# Reading a nanobody interface, swap by swap

The target is an anti-sigma factor antagonist from Streptosporangiales.

Target sequence: MIPAFDVQRWNNGPCVIVRAAGELDMAVAPRLRAEVDRALETPGHPCLVMDLTEVPFCDSVGLGILVGALTRIRDTHGRLILVVGPGMITHLLTITNLNRHFETCGSLREALDAAA

Starting nanobody, numbered sequentially along its chain: QVQLVETGGGLVQAGGSLRLSCAASGRTISDYYMAWFRQAPGTEREFVALITDDGSTEYADSVKGRFVISRDNDKNMAYLQMNSLKSEDTAIYYCGAGLFYLKDGIPLDFAVAYWGQGTQVTVSS

Here is the predicted structure of the unmutated complex.
Amino acid sequence: MIPAFDVQRWNNGPCVIVRAAGELDMAVAPRLRAEVDRALETPGHPCLVMDLTEVPFCDSVGLGILVGALTRIRDTHGRLILVVGPGMITHLLTITNLNRHFETCGSLREALDAAA
Amino acid sequence: QVQLVETGGGLVQAGGSLRLSCAASGRTISDYYMAWFRQAPGTEREFVALITDDGSTEYADSVKGRFVISRDNDKNMAYLQMNSLKSEDTAIYYCGAGLFYLKDGIPLDFAVAYWGQGTQVTVSS
């Protein structure tokens, strides 16, 4: 039995926060992509914070969503901050050599402080 | 932002050919990979072809040898030449662009940053 996947989106100052919890796979990827798309379409919030600390599993589907968001943020001269802990996502970013393209923080508080 | 507009779709008889075009605006596409996807009714959108910024290409097995992707960075265009068309090629064809793609190709559509609105290709027997 796989735990339910949850995704939330809200604003905080210059940022739109997208927080996901649960395993990120093909079945739930459209839900996360939709919330990321909505966040990127929100005017007046140049910073996207993706809080993935409660995502224990992620594969190439999840990496795809991250790089798609990164492309759109770079094209608008915005900022993307990933909130990740030690674990699968950090490992995947490292072995794919994508870690050098992403700004990361260990907690949502750190990310919001960095964006202030 | 990049806007993509597909043209060239239409009705064609089996065995025929069509050339799809993808016009980009907003930014030059020279640094982007360009890709084509398609979606038939009742199916998931599937990868068709990709061309990298340096000109390397990949194709879905179902279209290898029949379709050719190309690009013209000076005109900010990508193209899909479709030959020996079959009824199973009937679909809405979407152009996509991105900076990062994952090598195994699946699921590449989540890495695509910008999409066009699609153009219908209908292959009749």
């Amino acid at each position: 039995m796989i735990p339910a996947f949850d995704v939330q989106r809200w604003n905080n100052g210059p940022c739109v926060i997208v927080r996901a919890a649960g395993e990120l796979d093909m079945a739930v990827a459209p839900r996360l992509r939709a919330e990321v798309d909505r966040a990127l379409e929100t005017p007046g919030h140049p910073c996207l914070v993706m809080d993935l600390t409660e995502v224990p599993f992620c594969d190439s589907v999840g990496l795809g969503i991250l790089v798609g968001a990164l492309t759109r943020i770079r094209d608008t001269h915005g900022r993307l901050i990933l909130v990740v802990g030690p674990g699968m996502i950090t490992h995947l970013l490292t072995i794919t050599n994508l870690n050098r393209h992403f700004e990361t923080c260990g907690s949502l508080r750190e990310a919001l402080d960095a964006a202030a | 932002q990049v806007q993509l507009v597909e043209t060239g779709g239409g009705l064609v008889q089996a065995g025929g050919s069509l050339r799809l075009s993808c016009a980009a605006s907003g930014r030059t596409i020279s640094d982007y990979y360009m890709a084509w996807f398609r979606q038939a009714p009742g199916t998931e959108r599937e990868f068709v072809a990709l061309i990298t910024d340096d000109g390397s290409t990949e194709y879905a097995d179902s279209v290898k040898g029949r379709f050719v992707i190309s690009r013209d960075n000076d005109k900010n265009m990508a193209y899909l030449q479709m030959n020996s068309l079959k009824s199973e090629d009937t679909a809405i064809y979407y152009c996509g662009a991105g900076l990062f793609y994952l090598k195994d190709g699946i699921p590449l559509d989540f890495a695509v940053a910008y999409w066009g609105q699609g153009t219908q290709v209908t292959v009749s027997s």

Every structure and binding outcome here is a computed prediction, and none has been measured in an experiment.

## The start of CDR3 and the CDR1 loop

Q: Round 1 swaps G to L at position 98 in the binder's CDR3. The starting design has no reliable placement on the target, so the glycine has no known partner. What does adding a hydrophobic side chain do?

A: It comes out behind in the prediction. The placement remains uncertain, so contacts cannot say why, and the starting sequence stays as the working design.

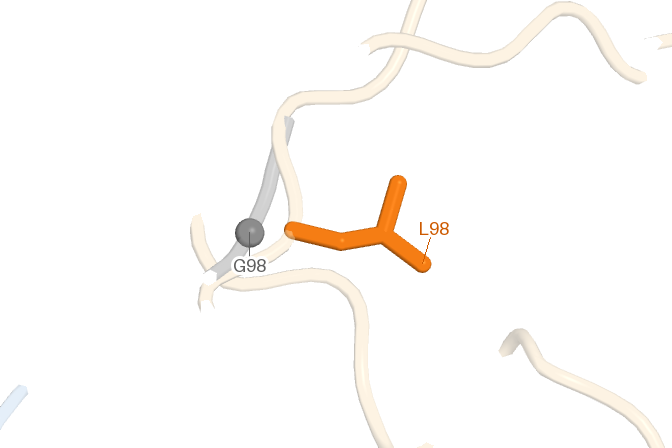
G to L at binder position 98, with the old binder laid onto the new pose, the old side chain gray and the new one orange; target residues, blue in close-ups, are too distant to draw here. These views use one predicted model apiece and draw its polar contacts as dashes; only those that persist from model to model count as bonds in the text.

Q: Round 2 swaps F to S at position 100, another CDR3 residue with no assignable contacts. How does a small polar group compare with an aromatic ring?

A: Serine is predicted to weaken binding, so F100 stays. Lost hydrophobic surface may matter, but neither version docks reliably enough to tell.

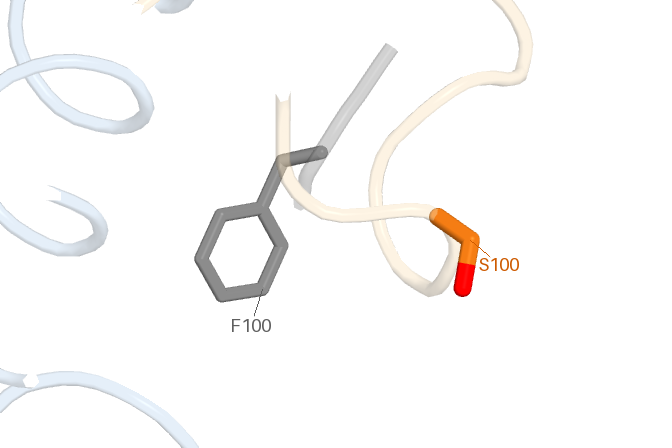
F to S at binder position 100, with the old binder laid onto the new pose and no target residue near enough to draw.

Q: Round 3 swaps Y to D at position 32 in CDR1, where the tyrosine's partners are likewise unknown. What happens with a negative charge here?

A: This variant falls behind in the prediction and is dropped. It too lacks a settled placement that could explain the result.

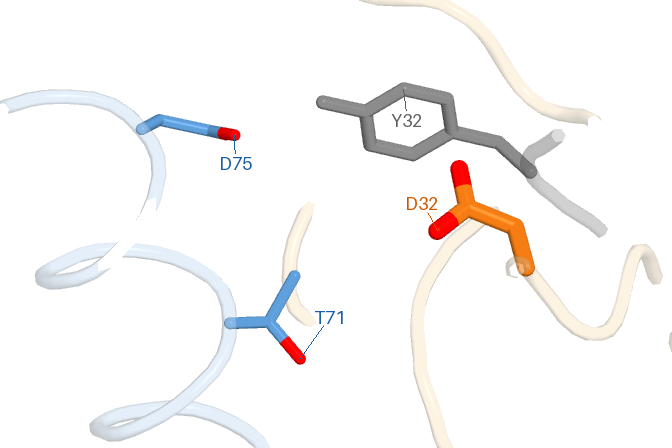
Y to D at binder position 32, with target T71 and D75.

Q: Round 4 starts from the same unplaced tyrosine and swaps Y to H at position 32. How does histidine fare?

A: Histidine comes out ahead in the prediction and enters the working design. The binder now has a defined pose, with H32 hydrogen bonding to target D75. Histidine may present a donor at a better distance than the longer tyrosine, whereas aspartate would probably repel that carboxylate.

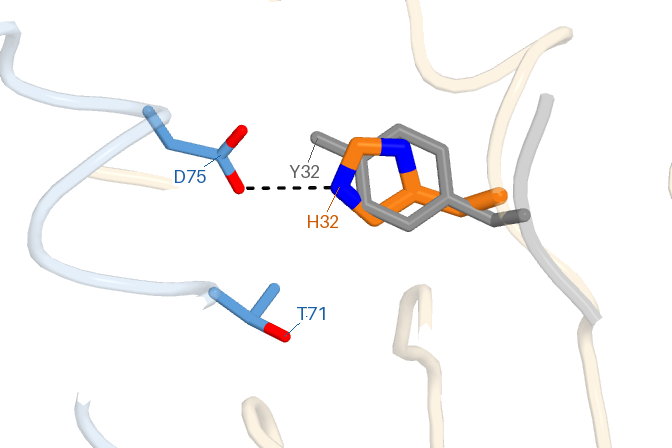
Y to H at binder position 32, with target T71 and D75.

## CDR3 along the target's helices

Q: Round 5 swaps P to F at position 107. The proline makes no consistent contact with the target. What does an aromatic ring change?

A: The swap is predicted to strengthen binding and is kept. F107 lies against target S60, L63, G64 and V67. Because glycine has no side chain, G64 probably leaves a shallow hollow in the helix that a flat ring can cover. The loop also readjusts: binder F110 gains target G64 and loses P30, while binder L102 and L108 leave target L63 and S60, respectively.

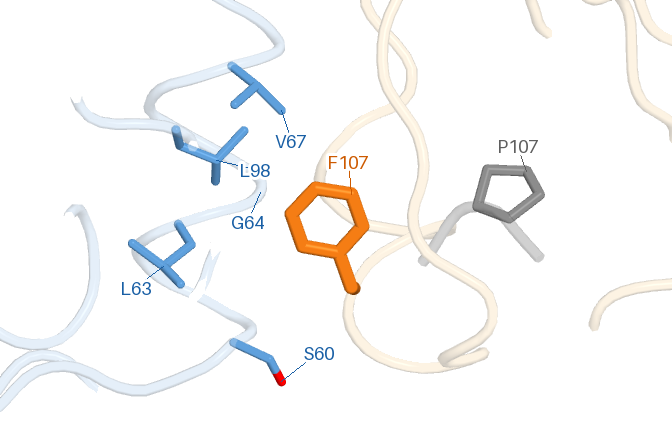
P to F at binder position 107, with the old binder laid onto the new pose beside target S60, L63, G64, V67 and L98.

Q: Round 6 pairs F to H at position 107 with F to P at position 110. F107 covers target S60, L63, G64 and V67, while F110 touches target M26, A29, V61, G64 and I65. How does the pair do?

A: Together they come out behind in the prediction, and both phenylalanines stay. H107 finds no lasting partner and P110 reaches only target V61 and G64, although binder L102 regains target L63. Poorer coverage of a largely nonpolar surface is the likely cause, but the two swaps cannot be judged separately.

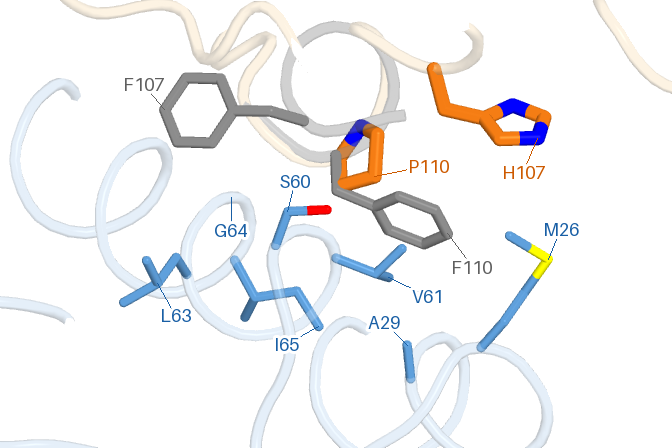
F to H at binder position 107 and F to P at 110, with target M26, A29, S60, V61, L63, G64 and I65.

Q: Round 7 combines L to R at position 99 with F to W at position 110. L99 rests on target T71, and F110 on target M26, A29, V61, G64 and I65. What follows from a positive charge and a broader ring?

A: Binding is predicted to strengthen, and both swaps carry forward. R99 still touches target T71 and adds a salt bridge to D75. W110 spans target A29, P30, R33, V61, G64 and I65. Binder L102 also meets target T96, and binder A111 meets target V67. Charge pairing and wider ring coverage could both help, and this round isolates neither.

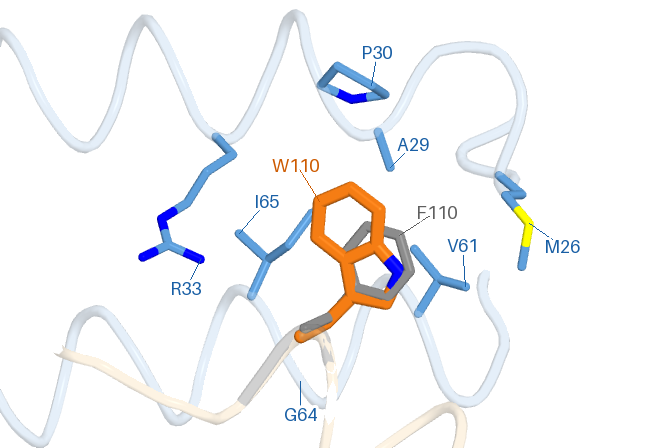
F to W at binder position 110, with target M26, A29, P30, R33, V61, G64 and I65.

Q: Round 8 swaps F to L at position 107, whose ring now contacts target L63, G64, V67 and L98. How does a branched hydrophobic side chain compare?

A: Leucine comes out behind in the prediction, so F107 remains. L107 touches only target S60. Binder L102 and A111 lose their new contacts, and binder D104 loses a hydrogen bond to target S60. Hydrophobicity alone seems insufficient, and the ring's shape may help seat the surrounding loop.

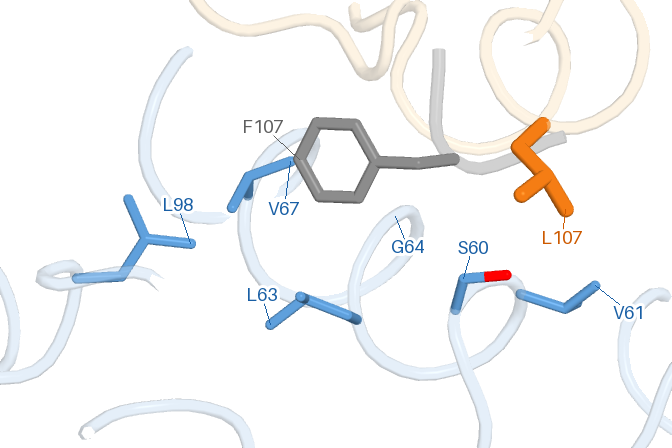
F to L at binder position 107, with target S60, V61, L63, G64, V67 and L98.

Q: Round 9 swaps D to Q at position 109. The aspartate has no persistent target partner. Does replacing its charge with a neutral amide matter?

A: It is predicted to strengthen binding, and Q109 joins the working design. Glutamine has no persistent partner either, but binder I106 and W110 now reach target M26, and the backbone of binder A113 hydrogen bonds to target R33. Binder A111 loses target V67. The benefit appears indirect, perhaps because the loop settles differently without the charge.

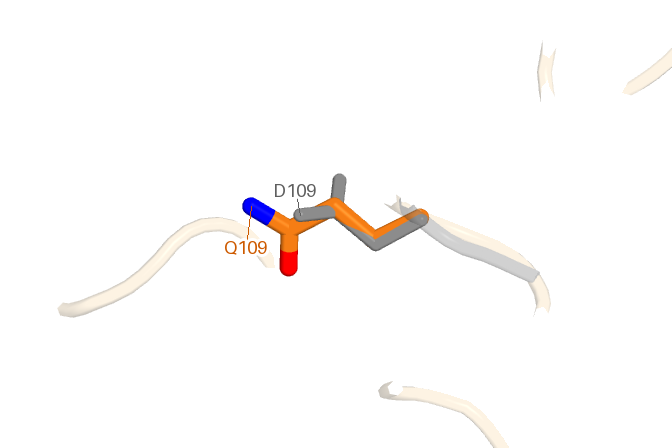
D to Q at binder position 109, with no target residue near enough to draw.

Q: Round 10 swaps W to F at position 110, restoring the original residue. The tryptophan touches target M26, A29, P30, R33, V61, G64 and I65. How does phenylalanine do in this setting?

A: It comes out far behind in the prediction, and W110 is retained. The variant no longer docks reliably, which suggests that the larger ring matters for spanning this patch. Earlier designs did hold a pose with F110, so the size of the penalty probably depends on the rest of the loop.

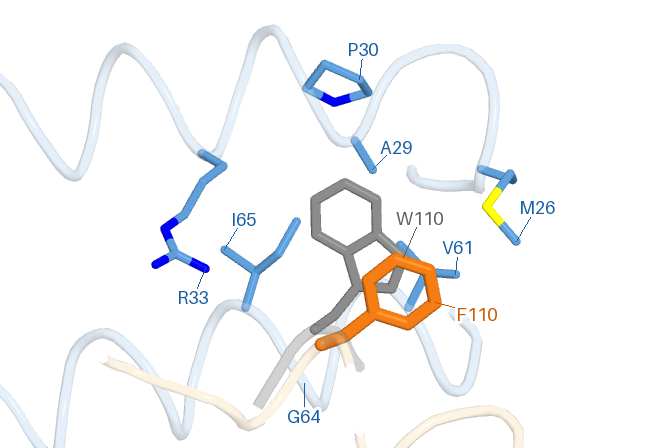
W to F at binder position 110, with the variant laid onto the earlier pose beside target M26, A29, P30, R33, V61, G64 and I65.

## The helix face from target L63 to R72

Q: Round 11 swaps A to L at position 113. The alanine sits against target T71 and R72, and its backbone bonds to target R33. What does a longer side chain do?

A: Leucine is predicted to weaken binding greatly, and A113 stays. No dependable pose remains. Extra bulk plausibly keeps the binder's backbone from approaching the target closely.

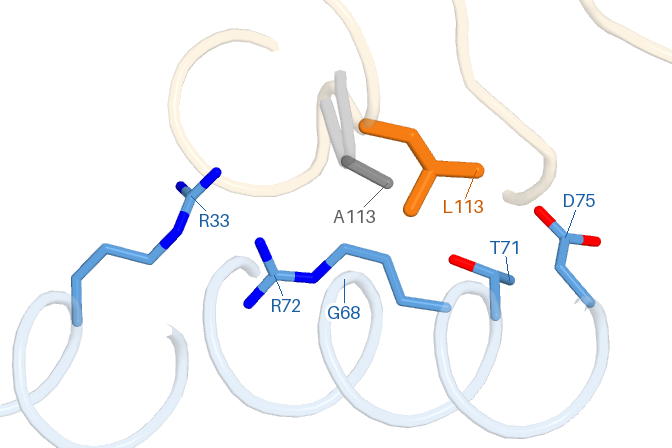
A to L at binder position 113, with target R33, G68, T71, R72 and D75.

Q: Round 12 swaps A to D at position 111, where alanine touches target G64. How is a carboxylate received?

A: The prediction puts it far behind, and the working design is unchanged. With the placement now uncertain, the reason is only an inference: aspartate would bring both bulk and charge into a close, nonpolar contact.

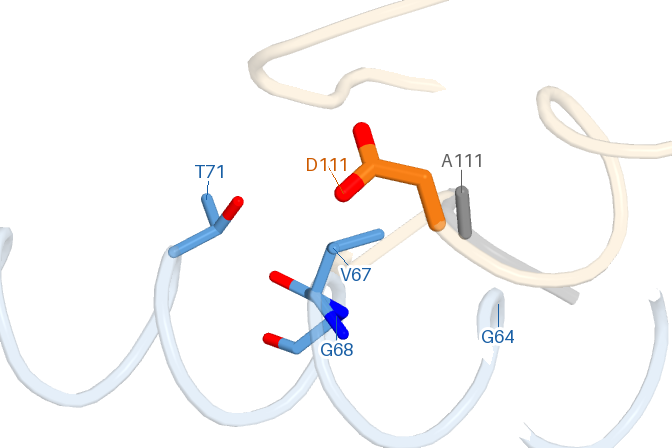
A to D at binder position 111, with the variant laid onto the earlier pose beside target G64, V67, G68 and T71.

Q: Round 13 swaps A to L at position 111, at the same contact with target G64. What if the replacement is hydrophobic?

A: Leucine also comes out far behind in the prediction and is discarded. Again the binder has no settled position. Since charged and nonpolar replacements both suffer, limited room is the simplest shared explanation.

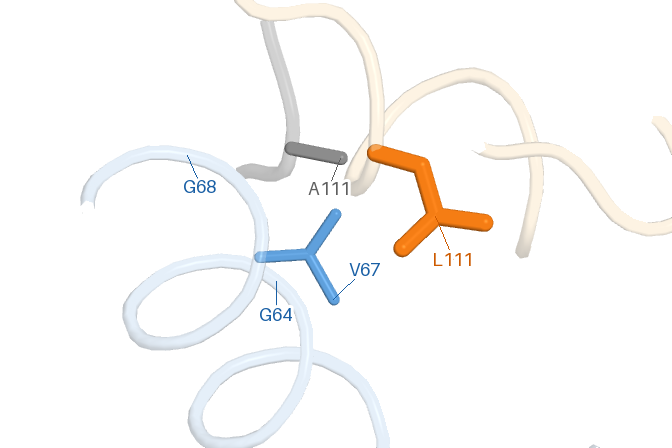
A to L at binder position 111, with target G64, V67 and G68.

Q: Round 14 swaps F to R at position 107, over target L63, G64, V67 and L98. What comes of a long, positively charged side chain?

A: Binding is predicted to weaken sharply, so F107 is kept. The pose shifts, and R107 touches only target V61. Binder L102, D104 and I106 lose their respective contacts with target T96, S60 and M26. The nonpolar patch probably offers little to repay stripping water from arginine's charge.

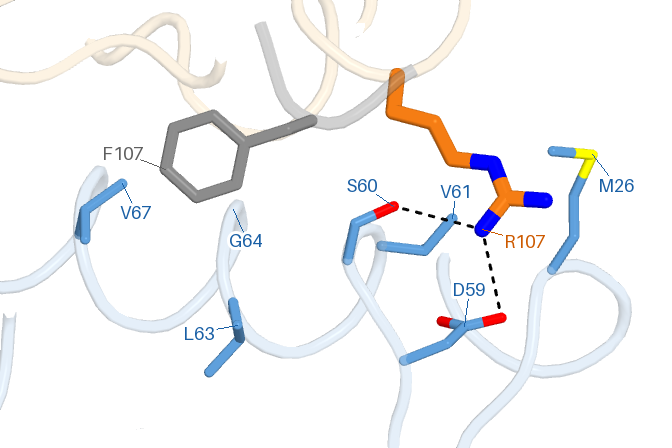
F to R at binder position 107, with target M26, D59, S60, V61, L63, G64 and V67.

Q: Round 15 joins L to I at position 102 with A to I at position 111. The old residues touch target T96 and G64, respectively. How do two isoleucines fare?

A: They land far behind in the prediction, and neither is adopted. The variant cannot be placed with confidence. Crowding at 111 would fit the other swaps there, but a cost at 102 cannot be excluded.

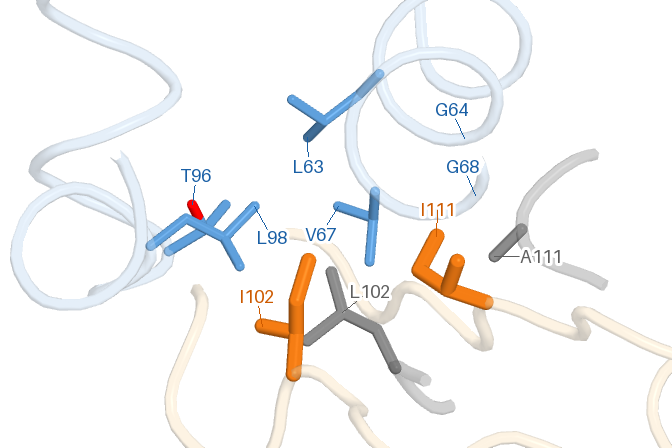
L to I at binder position 102 and A to I at 111, with target L63, G64, V67, G68, T96 and L98.

Q: Round 16 swaps A to I at position 113, where alanine contacts target T71 and R72 and bonds through its backbone to R33. What does branching near the backbone do?

A: It is predicted to weaken binding greatly, leaving A113 in place. I113 touches target G68, T71 and R72, and binder I106 gains target S60. However, the backbone bond from 113 to target R33 disappears, as does binder Y114's contact with target R72. As with leucine, bulk probably displaces this stretch of the loop.

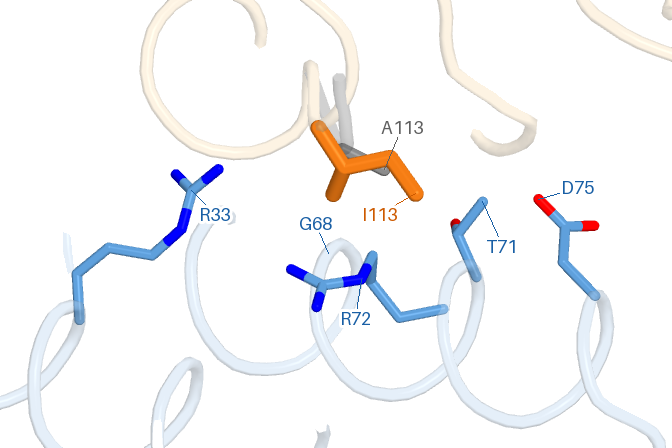
A to I at binder position 113, with target R33, G68, T71, R72 and D75.

Q: Round 17 swaps F to S at position 107, replacing the ring that lies on target L63, G64, V67 and L98. How does a small hydroxyl side chain compare?

A: Serine comes out far behind in the prediction and is not kept. The binder loses its defined pose, probably because serine is too small and polar to cover this patch.

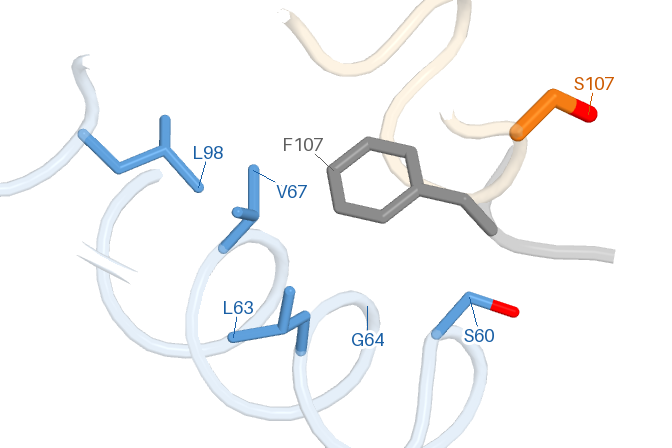
F to S at binder position 107, with target S60, L63, G64, V67 and L98.

## The whole interface

The best design is the one from round 9, which comes out far ahead of the start in the prediction and has a confidently modelled interface. It carries Y to H at position 32, L to R at 99, P to F at 107, D to Q at 109 and F to W at 110.

Final sequence: QVQLVETGGGLVQAGGSLRLSCAASGRTISDHYMAWFRQAPGTEREFVALITDDGSTEYADSVKGRFVISRDNDKNMAYLQMNSLKSEDTAIYYCGAGRFYLKDGIFLQWAVAYWGQGTQVTVSS

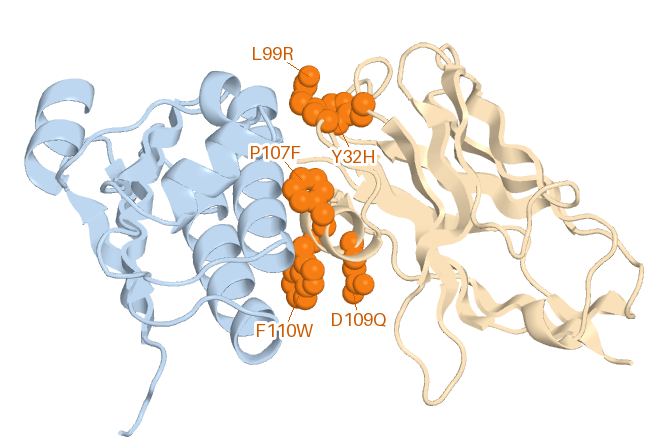
The final complex, with the target pale blue, the binder pale orange and side chains that differ from the start as orange spheres.

The predictions favor aromatic rings around target G64: phenylalanine at binder position 107, reaching target L63, V67 and L98, and tryptophan at 110, linking target V61 and I65 with M26, A29, P30 and R33. Around them, binder F100 lies on target V67, L70 and H101, while binder L102, D104 and I106 meet target T96, S60 and M26, respectively.

Near target D75, they favor hydrogen bond donors and positive charge. Binder H32 and Y114 hydrogen bond to it and binder R27 and R99 form salt bridges, though only H32 is tested alone. They also favor neutral glutamine over aspartate at binder position 109, and small alanines at 111 and 113, which probably let the backbone of V112 and A113 reach target R33.

The changes to avoid in the binder, by these predictions, are aspartate at 32 or 111, a polar or aliphatic side chain at 107, a smaller ring at 110, and added bulk at 111 or 113.